A binder for this leucine-rich repeat protein from Plasmodiidae faced a mixed chemical problem. The site, built of strands and adjoining loops, set aromatic rings among acidic and other polar side chains. Rings offer surface to pack against, but charged groups are costly to cover unless a partner replaces the water they lose.

Target sequence: MASYNVLGELTTFNEDETIITHQYSRIKKIENIEKCKKLKTLKLISNCIEKLENLENNVQLEHLELYENMIKKIENISMLINLKVLDLSFNKIKIIENLETLVNLEELYLSSNKISKIENLQNCKKLRLLELGYNKIRMIENIEHLTNLEELWLGKNKIEQINLPYLPKLKKLSVQHNRLTDICEKSIKNILCVEELYISYNKINHIIDTFKDLKHLKVFDLSYNEINNISICSYLKSLEELWLNNNNIDNLEMIKKLSTIENLKTLYLEKNKIQDNLKENYRKTIIHILPQLKQLDALPIPSSPTLQK

Starting binder, a 75-residue minibinder: MTETLQIGDYEVTIELRPDGAVAVTLEPTVDDLTAEELRSVVNEAKRIARKYAGEVELTYLGADADLAEIVEEMQ

Predicted starting complex, target first:
């Protein structure tokens, strides 16, 4: 028979505790920490907690991490105005709510919940990182106030269009494993500082001209799409990694245009028609026309030119 | 794409692979680490790795066979 542990009964806490961490401990309830008024960090990861409660006296909390519990509702945390990090990933939350007082929040993790709408984040203006992967989201919306956002992670949702407001500090964007067929031109102009863009596992069949304006893009992941024309990628002079595996590319001249990207070191191009067309000559042909590469399809390229011929 | 982090007494490497898998490698930086420490590091590494929207594959690079078995159990 599996029994639950009571927080604070197996390990006694004193009033001066600044950090409480209990993971994999079969804790069912947040309790018995009211006297810990100096608590800065509470981590109750991978327990059986069903409700946010009994935190009224822990007002100095900066980090609240309840990853992998059974919480159904964001509630009873409005007094925690010093929170910088809130991790409620792997819970049963359906609605983003009750965050309006958390004006110091810098990182919000809500992956692997049951969320269908991005909402109620307008007062979290210091938010630098928003993670909403593995939810049921269909629209990117209601984030125009998050002007300090540097990372937005939306993989494994149901998003059909990228519609982004002006996000001047956004450096990392993921919409992997969604339902995208194209990308809105206006959105690209709103994220000109992006350095890493992950769009794998969608149904995108062309790269629109506005992508050439992404002057800071270093990592571009287009793997597992339906792309056959990559000519715009030659304008992306900051690229270091380009992921094109599992697409419909069959034109060697388009690949050759990538030679103008001197910082391009890593290319994934396998599982395209061009690989089938070149047969045993595939690898040496690509290495020859792109001499700047250090890696092709996860295999390093020796630095001696004579070994590649 | 590869990022390397220090999580507790582990150097953790998270690599998004072209097949969509997310490889997480755990290398201890000190001796005599406990099962509790390893479980904590694995959980944090998995949390960070999940942002890449792929299947997480854990690899333990330490010599302790009991700890290696814990990592296999946590796959």
């Amino acid at each position: 028979m599996a029994s639950y542990n009571v927080l604070g009964e197996l390990t006694t806490f004193n009033e001066d505790e600044t950090i409480i961490t209990h993971q994999y401990s079969r804790i069912k309830k947040i309790e018995n920490i009211e006297k810990c008024k100096k608590l800065k960090t509470l981590k109750l990861i991978s327990n059986c907690i069903e409700k946010l409660e009994n935190l009224e006296n822990n007002v100095q909390l900066e980090h609240l991490e309840l990853y992998e519990n059974m919480i159904k509702k964001i509630e009873n945390i409005s007094m925690l105005i010093n929170l910088k990090v809130l991790d409620l990933s792997f819970n049963k939350i359906k609605i983003i709510e009750n965050l309006e007082t958390l004006v110091n929040l810098e990182e919000l993790y809500l992956s692997s919940n049951k969320i269908s709408k991005i909402e109620n984040l307008q007062n979290c203006k210091k938010l630098r990182l928003l993670e909403l992967g593995y939810n049921k989201i269909r629209m990117i919306e209601n984030i125009e106030h998050l002007t300090n956002l540097e990372e937005l992670w939306l993989g494994k949702n149901k998003i059909e269009q990228i519609n982004l407001p002006y996000l001047p500090k956004l450096k990392k964007l993921s919409v992997q494993h969604n339902r995208l067929t194209d990308i809105c031109e206006k959105s690209i102009k709103n994220i000109l500082c992006v350095e890493e863009l992950y769009i794998s596992y969608n149904k995108i069949n062309h790269i629109i001209d506005t992508f050439k304006d992404l002057k800071h893009l270093k990592v571009f992941d287009l793997s597992y799409n339906e792309i056959n024309n990559i000519s715009i990628c030659s304008y992306l002079k900051s690229l270091e990694e380009l992921w094109l595996n599992n697409n419909n590319i069959d034109n060697l001249e388009m690949i050759k245009k990538l030679s103008t990207i001197e910082n391009l070191k890593t290319l994934y191009l396998e599982k395209n028609k061009i690989q089938d067309n070149l047969k045993e000559n595939y690898r040496k042909t690509i290495i020859h026309i792109l001499p700047q590469l250090k890696q092709l399809d996860a295999l390093p390229i020796p630095s001696s030119p004579t070994l590649q011929k | 794409m590869t990022e390397t982090l220090q999580i507790g007494d582990y150097e953790v490497t998270i690599e998004l692979r072209p097949d969509g898998a997310v490889a997480v490698t755990l290398e201890p930086t000190v001796d005599d680490l406990t099962a509790e420490e390893l479980r904590s590091v694995v959980n944090e590494a998995k949390r960070i790795a999940r942002k890449y929207a792929g299947e997480v594959e854990l690899t333990y690079l330490g010599a302790d066979a009991d700890l290696a078995e814990i990592v296999e159990e946590m796959q």

All structures and effects on binding described here came from computation, not experiment.

In the starting model, the binder's first helix ran from target Gln23 and Tyr24 across to Trp153. Binder Leu16 and Pro18, on the second strand and the following loop, rested against target Trp243. Each step altered the parent, meaning the best design up to that point.

## Step 1: R50K

R50K reduced predicted binding relative to the parent. Binder Arg50, in the first helix, had packed against target Phe90. Lysine kept the charge but lacked the flat guanidinium group, which may have suited the ring better. The variant could not be placed reliably, so its contacts were unknown.

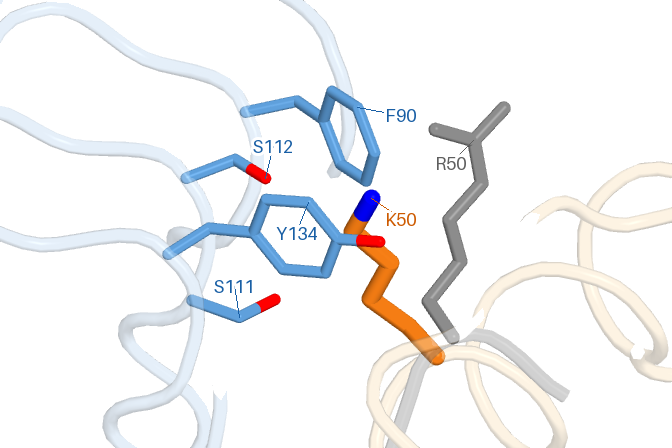
R50K near target Phe90, Ser111, Ser112 and Tyr134, with the old side chain gray, the new one orange and target residues blue. In every panel, a dashed line is a polar contact in that particular model; some don't hold up in repeat predictions, and the text doesn't count them.

## Step 2: R17K

With R17K, predicted binding stayed about where it was. Arginine and lysine at this position in the binder's second strand both only grazed target Trp243, which probably explained the indifference. A few contacts shifted elsewhere, and the parent was kept.

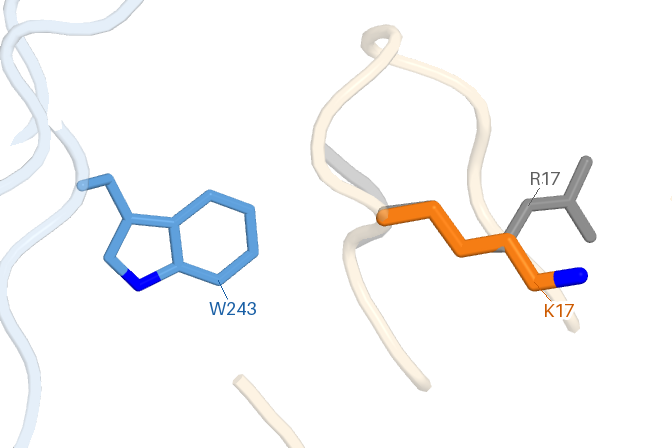
R17K beside target Trp243.

## Step 3: K51L

The outcome of K51L was a large loss of predicted binding. Binder Lys51, in the first helix, had lain against target Trp153, near Glu131 and Glu151. Leucine could in principle pack on a ring, but it offered nothing to the neighboring acids. No dependable pose emerged, so the need for a long, positive side chain was an inference.

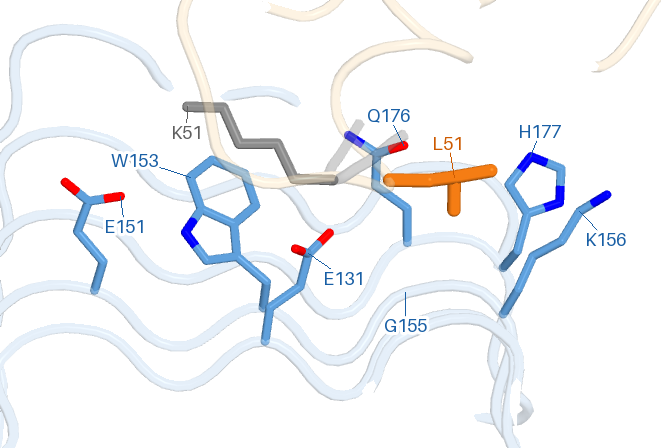
K51L with target Glu131, Glu151, Trp153 and nearby loop residues.

## Step 4: R47I

The computed verdict on R47I was reduced binding. From the first helix, binder Arg47 had packed on target Tyr67 and formed a salt bridge with Asp87. Short, uncharged isoleucine could not supply that bridge, a likely reason for the loss, although the variant's placement was uncertain.

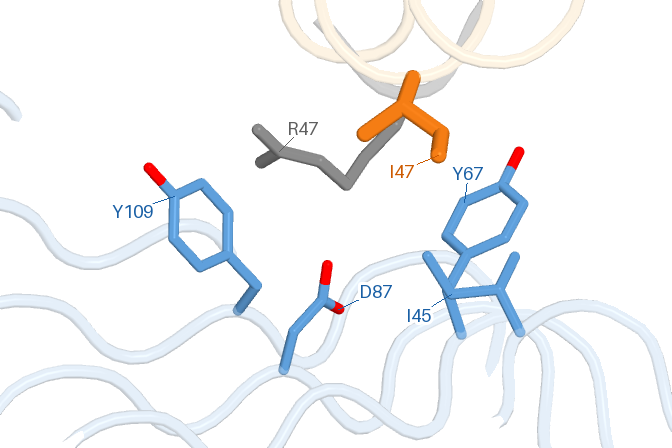
R47I among target Ile45, Tyr67, Asp87 and Tyr109.

## Step 5: G54Y

The G54Y variant was predicted to bind more weakly than the parent. Binder Gly54, in the loop after the first helix, had only brushed target Tyr134, and the variant gave no trustworthy pose. The contacts did not explain the loss, though the loop may have needed glycine's small size or backbone freedom.

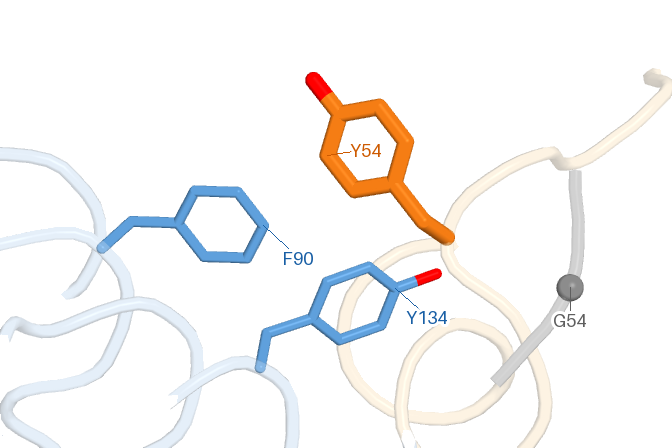
G54Y near target Phe90 and Tyr134, with the variant overlaid on the parent's pose.

## Step 6: M1N, R47N, K51L and A53K

Together, M1N, R47N, K51L and A53K gave an impaired binder in the prediction, with no settled pose. In the parent, the backbones of binder Met1 and Ala53 had hydrogen-bonded to target Glu241 and His177, respectively, and Ala53 had fitted against Gly155 and Gln176. The variant put a long side chain at that close fit and removed the positive charges at 47 and 51. K51L had been harmful alone, but each substitution's share here was unclear.

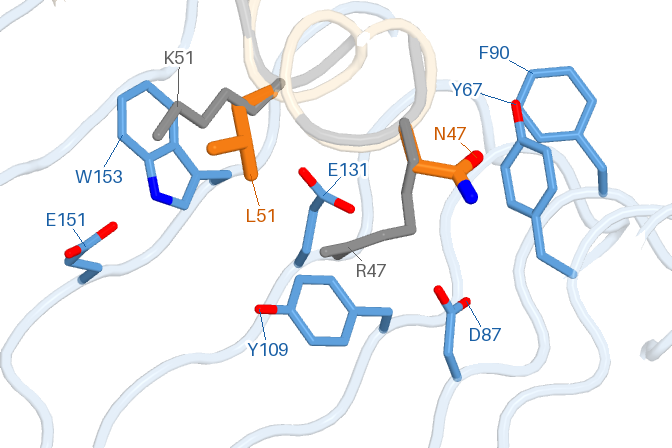
R47N and K51L overlaid on the parent's pose, near target Tyr67, Asp87, Glu151 and Trp153.

## Step 7: N43Y

N43Y improved predicted binding and became the new parent. Binder Asn43, in the first helix, had packed against and hydrogen-bonded to target Tyr24. Tyrosine reached a different patch, laying its ring on Ile45 and Tyr67 and hydrogen-bonding to Glu65 and Asp87. A ring tipped with a hydroxyl appeared well matched to this mixture of nonpolar surface and acids.

Its neighbors adjusted too. Binder Arg47 left target Tyr67 and added a salt bridge to Glu65, binder Arg50 hydrogen-bonded to Tyr67, and binder Lys51 paired with target Glu151.

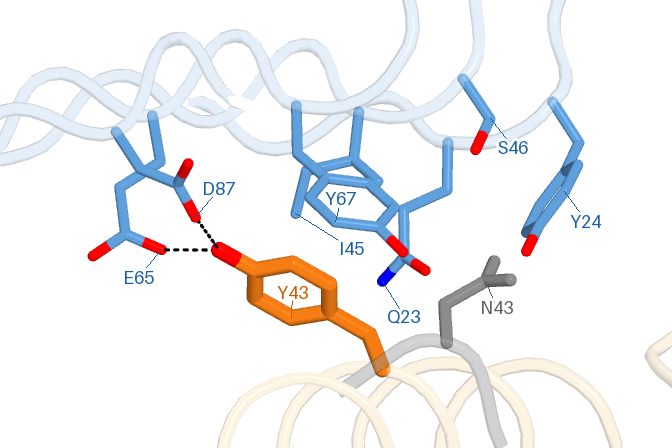
N43Y with target Tyr24, Ile45, Glu65, Tyr67 and Asp87.

## Step 8: Y52L

With Y52L, predicted binding got much worse. Binder Tyr52, at the end of the first helix, had packed against target Trp153 and Tyr198 while its backbone hydrogen-bonded to Gln176. Leucine was hydrophobic but probably too small to span both rings. The model found no convincing arrangement for it.

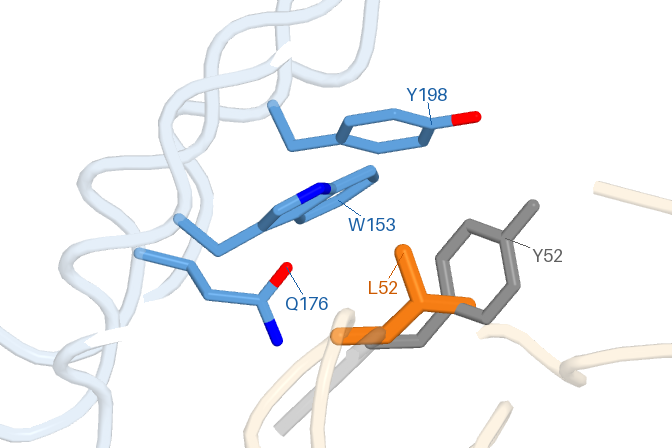
Y52L beside target Trp153, Gln176 and Tyr198.

## Step 9: L16N, R47N and A53V

The outcome of L16N, R47N and A53V was a loss of predicted binding. Binder Asn16 retained leucine's contact with target Trp243 but not Tyr198. Binder Asn47 touched target Tyr67, giving up the salt bridges to Glu65 and Asp87 and the packing on Tyr109. Binder Val53 exchanged target Gly155 for Lys156 and His177, keeping Gln176.

Hydrogen bonds from binder Pro18, Asp19 and Arg50 also disappeared. The missing salt bridges were a plausible cause, consistent with R47I, but were not tested separately here.

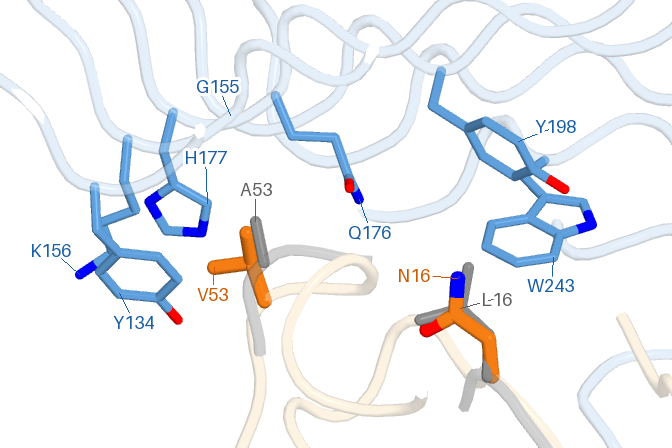
A53V and L16N with target Gly155, Lys156, Gln176, His177, Tyr198 and Trp243.

## Step 10: R17L, D19N, S40F and E44Y

The computed verdict on R17L, D19N, S40F and E44Y was sharply reduced binding. Binder Arg17 and Ser40 had been marginal contacts, and Asp19 had bonded to target Tyr201 through its backbone. Binder Glu44 had formed a salt bridge with target Lys43, despite lying near the like charge of Glu65. Losing that bridge or crowding the helix with new rings might have hurt, but without a reliable pose no cause could be singled out.

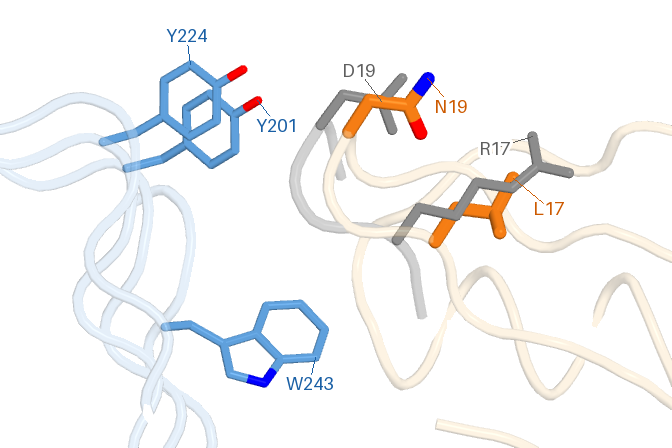
D19N and R17L near target Tyr201, Tyr224 and Trp243.

## Step 11: L16I, S40L, R50Q and K51R

The variant carrying L16I, S40L, R50Q and K51R was predicted to bind more strongly, and it became the parent. Binder Leu40 packed on target Thr21 and Gln23, where serine had hardly reached, and its backbone hydrogen-bonded to Gln23. Binder Arg51 kept lysine's packing on target Glu131 and Trp153 and its bridge to Glu151, and added a hydrogen bond to Tyr109.

Binder Gln50 preserved the contacts with target Tyr67 and Phe90, suggesting that this position needed no charge. Binder Ile16 lost target Tyr198, and binder Pro18 slipped off Trp243. The new contacts at 40 and 51 may have outweighed those losses, though neither was isolated.

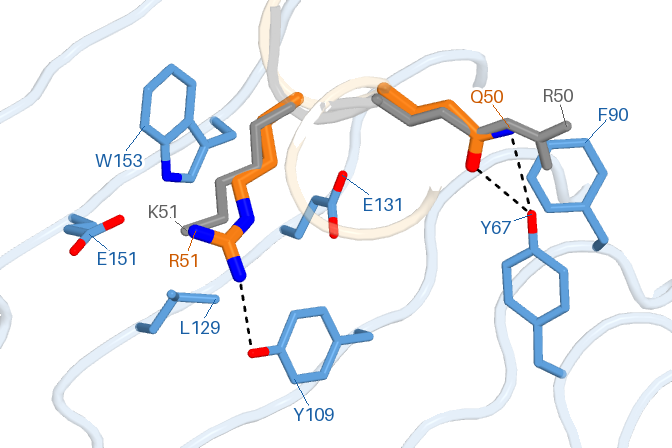
K51R and R50Q with target Tyr67, Phe90, Tyr109, Glu131, Glu151 and Trp153.

## Step 12: M1R, E36D, R47W and M74L

M1R, E36D, R47W and M74L yielded a severely impaired binder in the prediction, with no clear placement. Binder Met1 had packed on target Glu241, Glu36 had made a backbone hydrogen bond to target Gln23, and Met74, in the second helix, had rested on target Tyr24. Tryptophan at 47 could not replace arginine's salt bridges, which fitted the earlier losses there, although the other substitutions may have contributed.

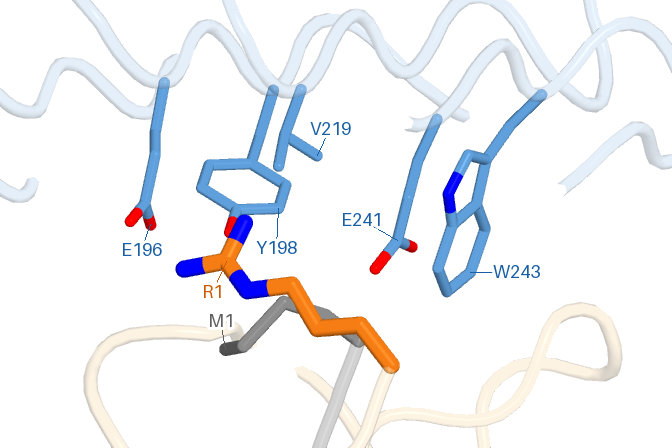
M1R overlaid on the parent's pose, near target Glu196, Tyr198, Val219, Glu241 and Trp243.

## Step 13: I16L, L33P and Q50H

I16L, L33P and Q50H improved predicted binding, and all were carried forward. Restoring binder Leu16 recovered the contact with target Tyr198, and binder Pro18 returned to Trp243. Binder His50 gave up the hydrogen bond to target Tyr67 but packed on both Phe90 and Tyr134 and hydrogen-bonded to Ser112, as a small polar ring could. Binder position 33, in a loop, made no lasting target contact before or after, so any effect of proline was probably indirect. Credit belonged to the set.

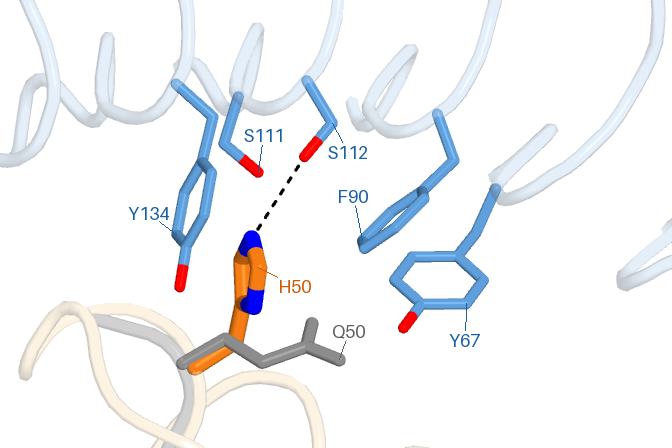
Q50H among target Tyr67, Phe90, Ser111, Ser112 and Tyr134.

## Step 14: D19E, L40Y and Y52T

With D19E, L40Y and Y52T, predicted binding fell steeply and the pose became uncertain. Glutamate could in principle have kept binder Asp19's backbone bond to target Tyr201, while tyrosine may have been too bulky for Leu40's place against target Thr21 and Gln23. Threonine removed the binder ring spanning target Trp153 and Tyr198, echoing Y52L, but its share of the loss was unresolved.

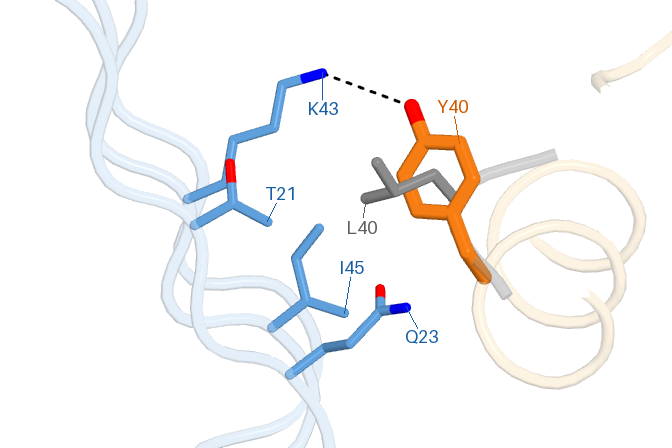
L40Y near target Thr21, Gln23, Lys43 and Ile45.

## What the predictions favored

The best design came from step 13 and carried L33P, S40L, N43Y, R50H and K51R. Its interface was modelled with confidence, and its predicted binding was far better than the starting design's.

Final sequence: MTETLQIGDYEVTIELRPDGAVAVTLEPTVDDPTAEELRLVVYEAKRIAHRYAGEVELTYLGADADLAEIVEEMQ

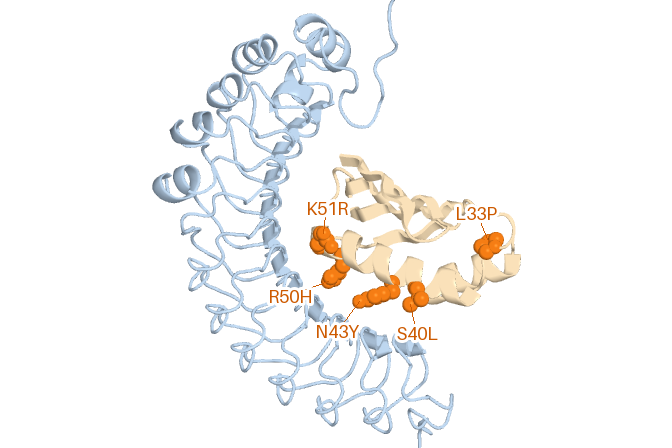
The final complex, with the target pale blue, the binder pale orange and side chains that differ from the start as orange spheres.

The predictions favored a first helix that paired aromatic packing with polar partners for the target's acids. Single substitutions gave the clearest evidence: tyrosine at binder position 43 for target Ile45, Tyr67, Glu65 and Asp87; arginine at 47 for Glu65 and Asp87; a long positive side chain at 51 for Trp153 and Glu151; and tyrosine at 52 for Trp153 and Tyr198.

Combined substitutions gave weaker support for binder Leu40 against target Thr21 and Gln23, His50 against Phe90 and Tyr134, and Leu16 against Tyr198 and Trp243. The models disfavored uncharged residues at 47 or 51, smaller nonaromatic ones at 52, lysine at 50 and tyrosine in place of Gly54.